Mutating a nanobody against a Comamonas Mor domain protein

The target is a Mor transcription activator domain-containing protein from Comamonas, possibly just one domain of it. Its site is a largely hydrophobic surface formed by helices and a short loop.

Target sequence: MTKEKRQQLADAAILVLVEQFGHSVAKHLVNALGRPEVVAAFPRVLATQHAQQLHAEGLSPRDASYRIAELTGMSVRNARRYADAAGQAEST

Starting nanobody: QVQLQESGGGLVQAGGSLRLSCAGSGRIRNVVVMAWFRQAPGKEREFVSSISTEDGDQVYRDSVKGRFTIARDNAANAVYLQMNSLKPEDTAVYYCAAFSFLSAKFYWGQGTQVTVSS

Predicted structure:
């Protein structure tokens, strides 16, 4: 299995867990999976999905960035990049 | 592709103990996590505990830490939940779940009722 396919599988697993159980339970299950590639991918996948949800709910990129940072533990500056990206992807 | 069967539920007095069992069959070697969830009437299903089938790492919901213990029997393809110091708020239907990483899919048992009387 290639590195790209392994990362795609990790991303898919994270999305299933988040959609079925929400972010808090998904974090517990990601830790129980015990796969380093999934643990490392979790903040990025979560930030991307949450940014898309908050944008669809009408939050500004600024407000969304604080929510994403709180959820993922990343910096507000880093979270802003995801919030901005969600707005630009939808407009195109 | 994975079938799960829970057993061991029942009626117990507060402070008592129960041991739930979950037997797995089918493509269980693709399962990387086995877990217990519960659902009380009028509430959403909630995570209780999980165990990695790869390294045995255990995760618990905070409200059950120190009271519940998850364990796996590799030879029997089974997972157990030892529930001690039971409280009325532990009353729920308990579900066994298994996660296949390759299919990115959860498989669920039918559930077993646990009722803790005061």
């Amino acid at each position: 299995m290639t590195k790209e396919k392994r990362q795609q599988l990790a991303d898919a697993a994270i999305l299933v867990l988040v959609e079925q159980f929400g972010h808090s339970v998904a974090k517990h299950l990601v830790n129980a999976l015990g796969r380093p590639e999934v643990v490392a991918a979790f903040p990025r996948v979560l930030a991307t999905q949450h940014a898309q949800q908050l944008h669809a709910e009408g939050l500004s990129p600024r407000d969304a960035s604080y929510r994403i940072a709180e959820l993922t533990g990343m910096s507000v500056r880093n979270a802003r990049r995801y919030a901005d990206a969600a707005g630009q992807a939808e407009s195109t | 592709q994975v079938q799960l069967q829970e057993s061991g539920g029942g009626l117990v007095q507060a402070g008592g103990s129960l041991r739930l069992s979950c037997a797995g069959s089918g493509r269980i070697r693709n399962v990387v996590v086995m877990a217990w969830f519960r659902q009380a009437p009028g509430k959403e299903r909630e995570f209780v505990s999980s165990i990695s089938t790869e390294d045995g790492d255990q995760v618990y919901r905070d409200s059950v830490k120190g009271r519940f213990t998850i364990a796996r029997d590799n030879a029997a393809n089974a997972v157990y939940l030892q529930m001690n110091s039971l409280k009325p708020e532990d009353t729920a239907v308990y579900y066994c779940a298994a996660f296949s990483f390759l299919s990115a899919k959860f498989y669920w048992g039918q559930g077993t009722q646990v009722t803790v009387s005061s």

All structures and binding effects here are computed, not measured, and may be mistaken. Numbering runs sequentially along each chain and follows no antibody scheme. Each mutant is made from, and compared with, the parent, meaning the best design so far.

At the start, the binder's CDR3 loop lays Phe99, Phe101 and Phe106 across the site. CDR1 and CDR2 meet the target between His28 and Arg35, while framework aromatics cover target Phe21 and Val25.

The first mutant is L102N in CDR3, where the leucine only grazes target Met1 and Leu9. It is predicted to bind worse. Its placement on the target is uncertain, and such faint original contacts do little to explain the loss.

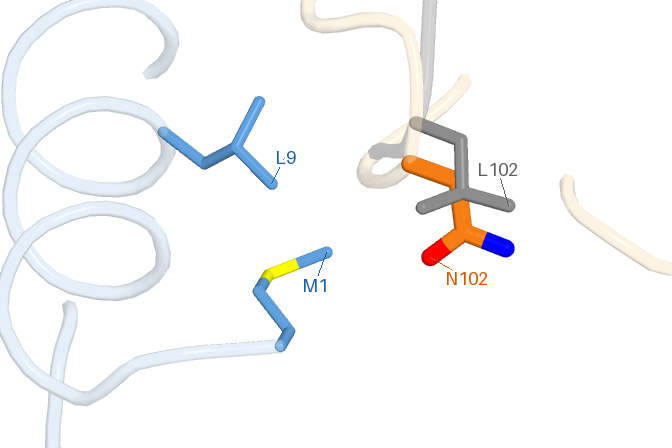
L102N beside target Met1 and Leu9, with the old side chain gray, the new one orange and target residues blue. Dashes in these pictures mark polar contacts in a single prediction; a bond that most other predictions lack is treated as absent in the text.

V59N replaces a CDR2 valine that rests against target His28 and Ala32. Computed binding goes down, and no reliable bound arrangement emerges. A polar amide may be costly to bury where the valine made nonpolar contact.

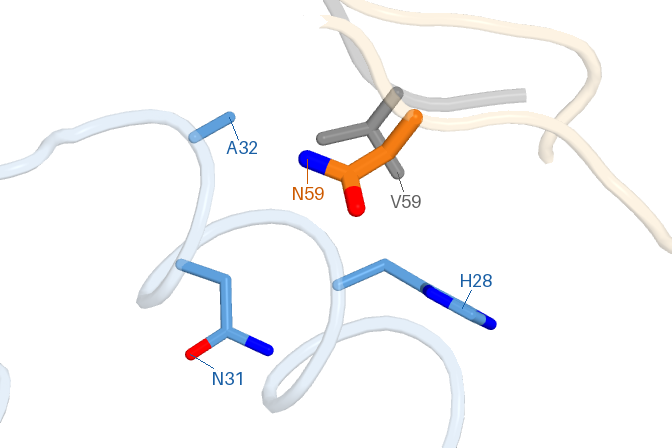
V59N with target His28, Asn31 and Ala32.

In CDR1, V32I lengthens a side chain that touches target Leu33. This mutant is predicted to bind worse. The new contacts are unclear, but there may be little room for an extra carbon.

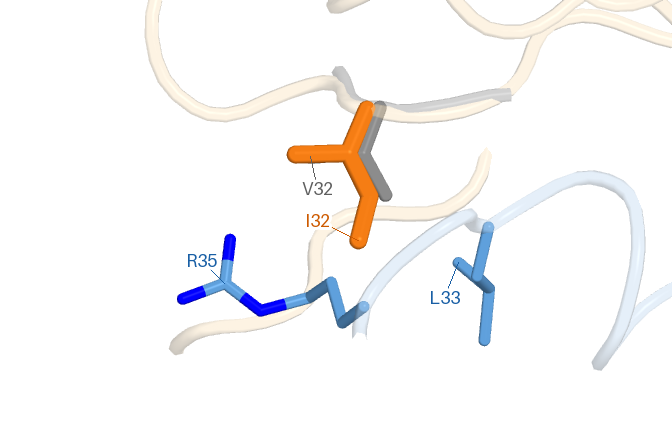
V32I near target Leu33 and Arg35.

The next mutant combines V33I, F101L and A104P. Binder Val33 meets target Ala32 and Leu33, Phe101 sits among target Leu9, Ala10, Ala13, Arg35 and Val38, and Ala104 skims target Ala12, Ala13 and Val16. Computed binding drops, with no dependable pose. Leucine may underfill the phenylalanine's space, although the mutations cannot be separated here.

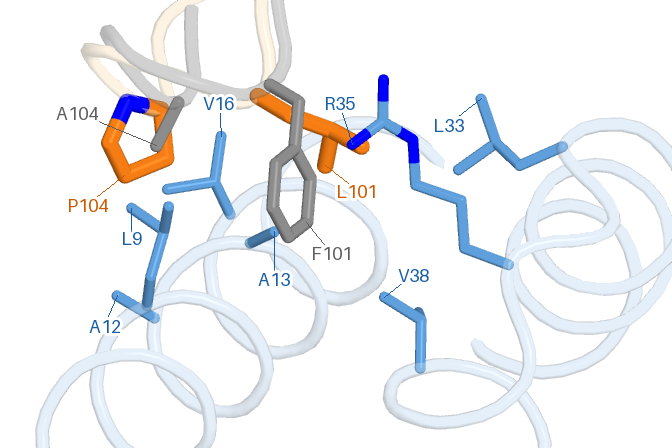
F101L and A104P with target Leu9, Ala12, Ala13, Arg35 and Val38.

V33I, E54R and F101Y come together. Binder Val33 and Phe101 have the contacts just described, and Glu54 in CDR2 forms a salt bridge with target Arg35. The mutant is predicted to bind better and becomes the parent. Ile33 lies against target Leu29 and Leu33, Tyr101 keeps the phenylalanine's neighbours, and Arg54 brushes target Leu33 and Gly34. The salt bridge is gone, as are the contacts of binder Phe37 with target Val25 and of binder Phe47 with target His28 and Leu29. The binder may have settled differently, and no single mutation can take the credit.

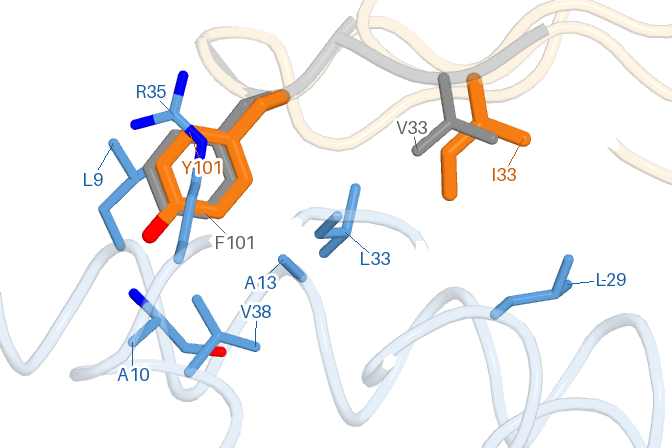
F101Y and V33I with target Leu9, Ala13, Leu29, Leu33, Arg35 and Val38.

S50R changes a CDR2 serine in marginal contact with target Leu29. Computed binding falls sharply, and the binder cannot be placed with confidence. A long, charged side chain probably fits poorly beside this hydrophobic residue.

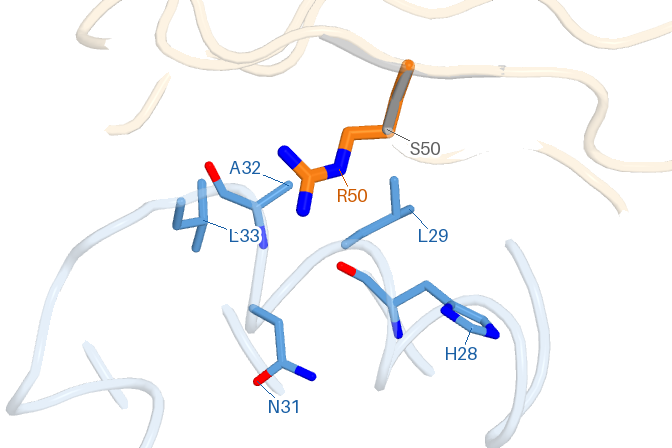
S50R laid onto the parent's pose, with target His28, Leu29, Ala32 and Leu33.

Another mutant carries V32Q, S52W and F106Y. Binder Val32 touches target Leu33, Ser52 hydrogen-bonds to the backbone of target Ala32, and Phe106 lies against target Val16, Leu17 and Phe21. It is predicted to bind far worse and has no trustworthy pose. Tryptophan removes the serine's hydroxyl and adds bulk, while the other mutations bring polar groups to nonpolar contacts. Any of these could be responsible.

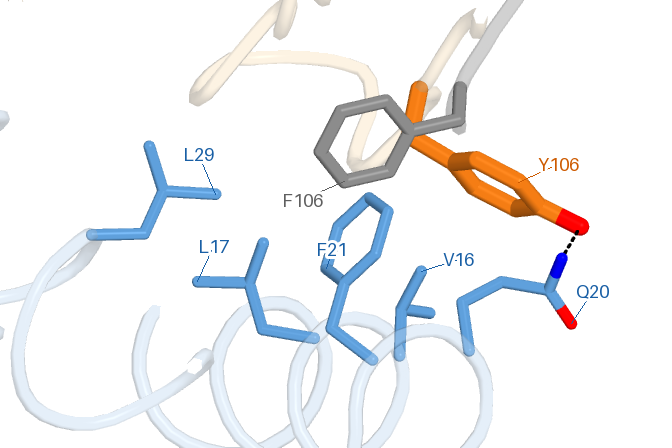
F106Y among target Val16, Leu17, Gln20, Phe21 and Leu29.

V59I enlarges the valine that, in this parent, contacts target His28. Computed binding is about unchanged, so valine stays. Isoleucine reaches target Leu29 as well as His28, without evident benefit. Taken with V59N, this suggests that nonpolar character matters more here than a small difference in size.

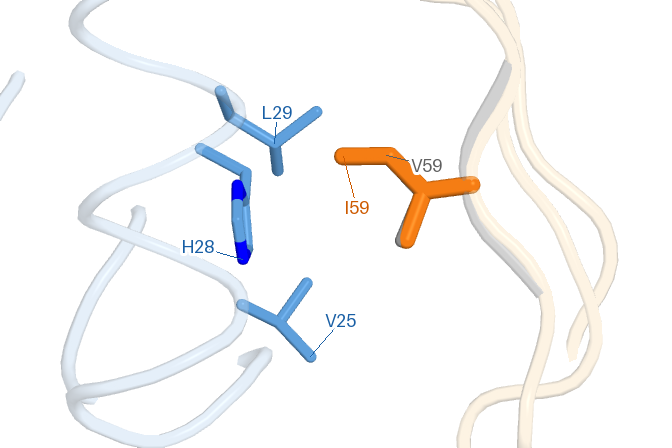
V59I with the parent laid onto the mutant's pose, beside target Val25, His28 and Leu29.

A104P is now made alone, at a CDR3 alanine resting on target Ala12. Computed binding goes up, and the proline is carried forward. Pro104 contacts both Ala12 and Ala13 of the target. Its compact ring plausibly suits the shallow surface these alanines create, and it may also stiffen the loop. The earlier mutant containing A104P gave no sign of this benefit.

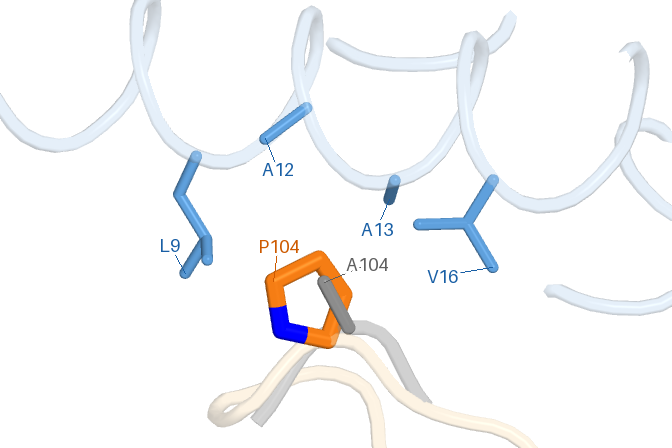
A104P with target Leu9, Ala12, Ala13 and Val16.

P104W swaps that proline, seated on target Ala12 and Ala13, for tryptophan. The mutant is predicted to bind much worse. Its pose is unresolved, but an indole is likely too large for so close an approach to the helix.

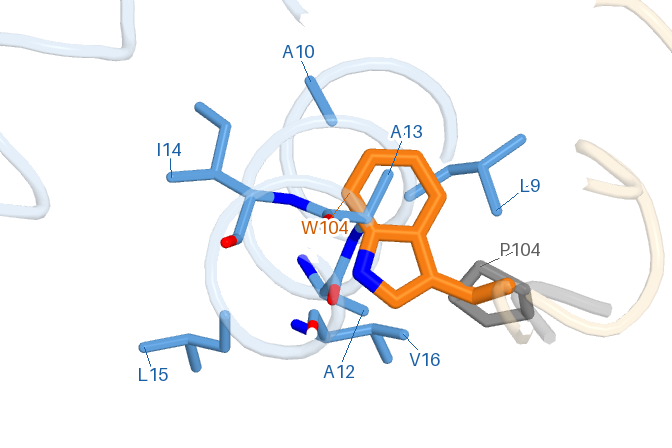
P104W laid onto the parent's pose, with target Leu9, Ala12, Ala13 and Val16.

F99N, P104R and F106Y all alter CDR3. Binder Phe99 covers target Ala13, Val16 and Leu17, Pro104 meets target Ala12 and Ala13, and Phe106 touches target Val16, Leu17, Gln20 and Phe21. Computed binding goes down steeply, leaving no well-defined complex. Added polarity and charge against a mostly hydrophobic face is a likely cause, though each mutation's share is unknown.

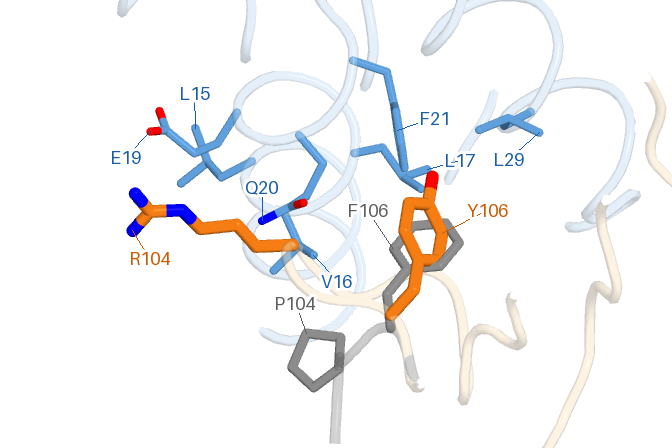
F106Y and P104R laid onto the parent's pose, with target Val16, Leu17, Glu19, Gln20 and Phe21.

I33V restores the original CDR1 residue where isoleucine contacts target Leu29 and Leu33. It is predicted to bind about as well as the parent, which keeps Ile33. Valine only just reaches the same leucines, so the closer contact seems to add little, and V33I is probably not the main source of the earlier gain.

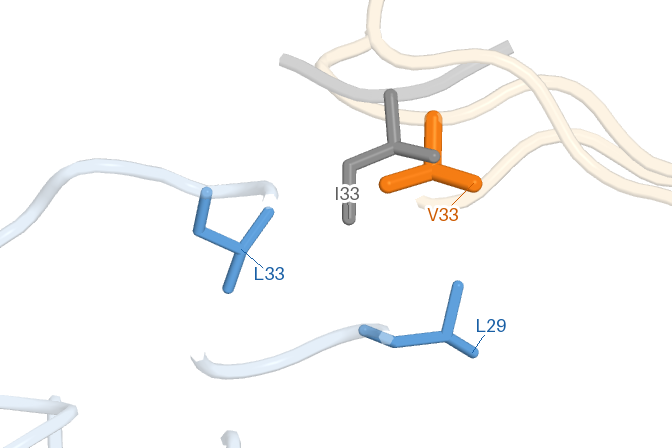
I33V beside target Leu29 and Leu33.

F99L replaces the ring lying over target Ala13, Val16 and Leu17. Computed binding drops a long way, and the mutant's position on the target is uncertain. Hydrophobicity alone appears insufficient here, and the ring's reach or flat face may be needed.

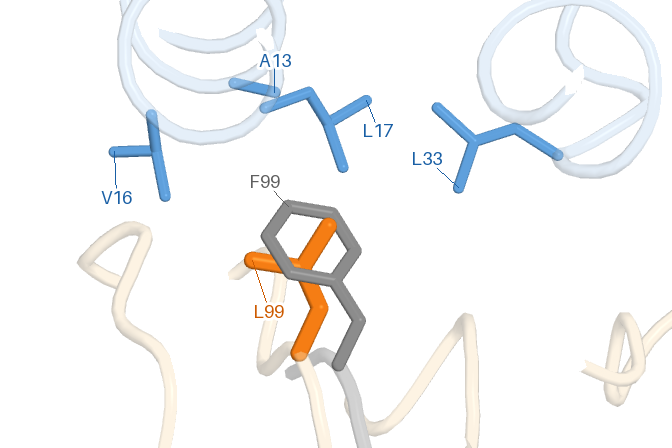
F99L with target Ala13, Val16, Leu17 and Leu33.

Y101W enlarges the aromatic residue set among target Leu9, Ala13, Arg35 and Val38. The mutant is predicted to bind far worse. Tryptophan retains all these neighbours and adds target Ala10, so the contacts do not explain the result. The larger ring may fit only with strain.

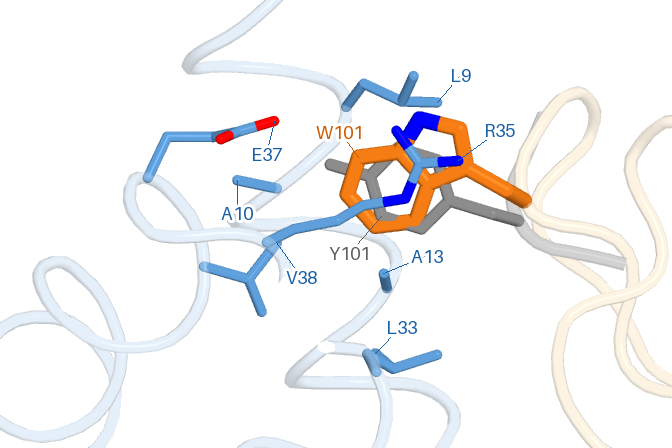
Y101W among target Leu9, Ala10, Ala13, Arg35 and Val38.

I33W, R54Y and V59T are made together. Binder Ile33 meets target Leu29 and Leu33, Arg54 has no consistent partner in this parent, and Val59 lightly touches target His28. Computed binding goes down heavily, with no reliable pose. Crowding by Trp33 is one possible reason, but the CDR2 mutations may contribute too.

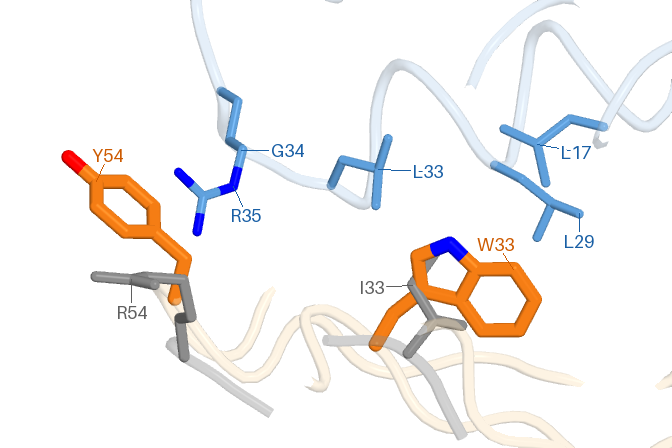
I33W and R54Y with target Leu17, Leu29, Leu33, Gly34 and Arg35.

F99I, Y101E and P104W change CDR3 residues that all touch target Ala13 and together span the helix from Leu9 to Leu17, with Tyr101 also reaching target Arg35 and Val38. This mutant is predicted to bind much worse, and its contacts cannot be assigned. The loss is consistent with those from P104W alone and from removing the ring at position 99, so it says little about the glutamate itself.

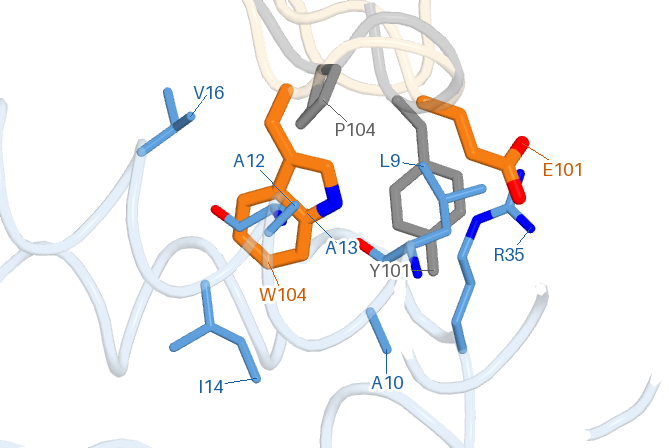
P104W and Y101E laid onto the parent's pose, with target Leu9, Ala12, Ala13, Val16 and Arg35.

Next come V59P, Y101N and F106I. Binder Val59 grazes target His28, Tyr101 contacts target Leu9, Ala13, Arg35 and Val38, and Phe106 contacts target Val16, Leu17, Gln20 and Phe21. There is a large fall in computed binding, and no clear pose. Losing both rings could remove much of the packing, and proline could distort its strand, but these effects are not isolated.

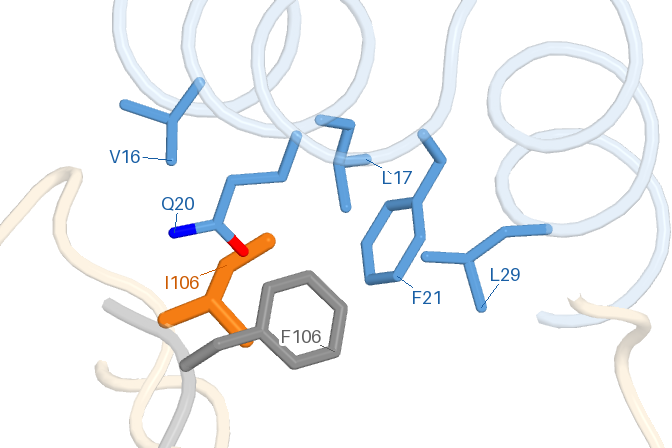
F106I with target Val16, Leu17, Gln20, Phe21 and Leu29.

F106L changes only the phenylalanine lying against target Val16, Leu17, Gln20 and Phe21. The mutant is predicted to bind far better and becomes the parent. Leu106 keeps just target Gln20 and Phe21, so added contact is not the explanation. Perhaps the smaller side chain relieves crowding and lets the surrounding interface seat more comfortably.

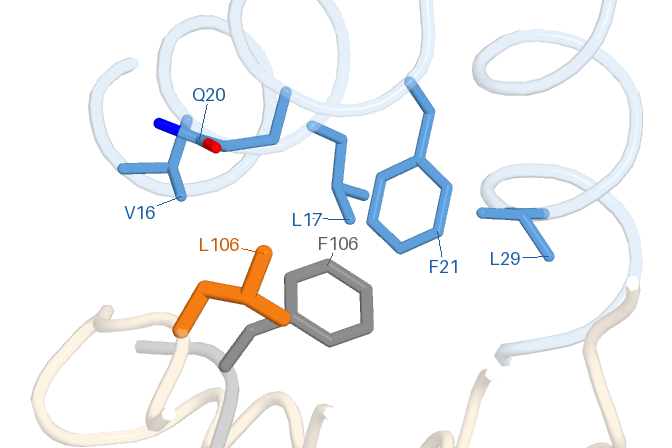
F106L with target Val16, Leu17, Gln20, Phe21 and Leu29.

R54E returns the starting glutamate to CDR2. In the current parent, Arg54 hydrogen-bonds to the backbone of target Ala32 and Leu33 and lies along target Leu33 and Gly34. Computed binding goes down, so arginine stays. Glu54 regains the salt bridge with target Arg35, but that pairing seems worth less than arginine's hydrogen bonds, probably to carbonyls exposed at the end of the helix.

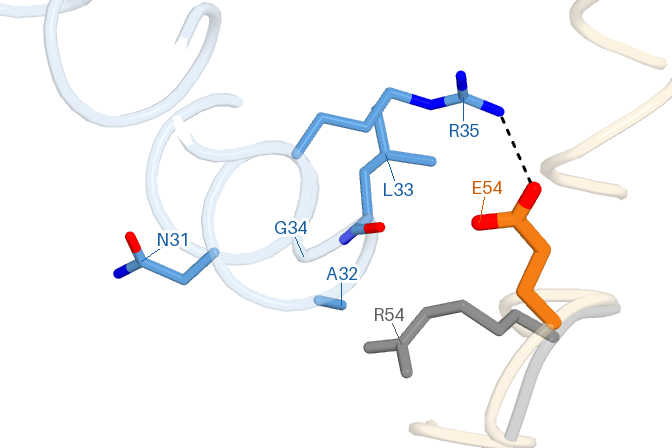
R54E near target Ala32, Leu33, Gly34 and Arg35.

The best design overall carries V33I, E54R, F101Y, A104P and F106L. It is predicted to bind far better than the start, and its interface is modelled with confidence.

Final nanobody: QVQLQESGGGLVQAGGSLRLSCAGSGRIRNVVIMAWFRQAPGKEREFVSSISTRDGDQVYRDSVKGRFTIARDNAANAVYLQMNSLKPEDTAVYYCAAFSYLSPKLYWGQGTQVTVSS

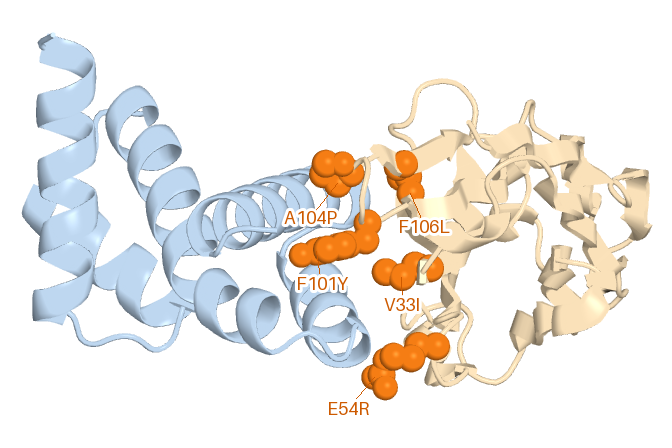
The whole final complex, with the target pale blue, the binder pale orange and side chains that differ from the start as orange spheres.

Against this target, the predictions favor a largely hydrophobic CDR3 with closely matched side-chain sizes. They prefer phenylalanine at binder position 99, over target Ala13, Val16 and Leu17, and a single aromatic ring at 101, among target Leu9, Ala13, Arg35 and Val38. Tyrosine's advantage over phenylalanine there is not established. Position 104 favors compact proline against target Ala12 and Ala13, and 106 favors leucine beside target Gln20 and Phe21.

Elsewhere, the predictions favor arginine at binder position 54 to engage the target's backbone, valine at 32, and either valine or isoleucine at 33 and 59. In the final model, binder Ala35, Phe37 and Phe47 gather around target Phe21, and binder Asp57 hydrogen-bonds to target His28, though no mutant tests these positions. The changes to avoid, by the same predictions, are tryptophan at 101 or 104, a smaller residue at 99, arginine at 50, and asparagine at 59 or 102. An extra contact or a salt bridge does not by itself raise computed binding.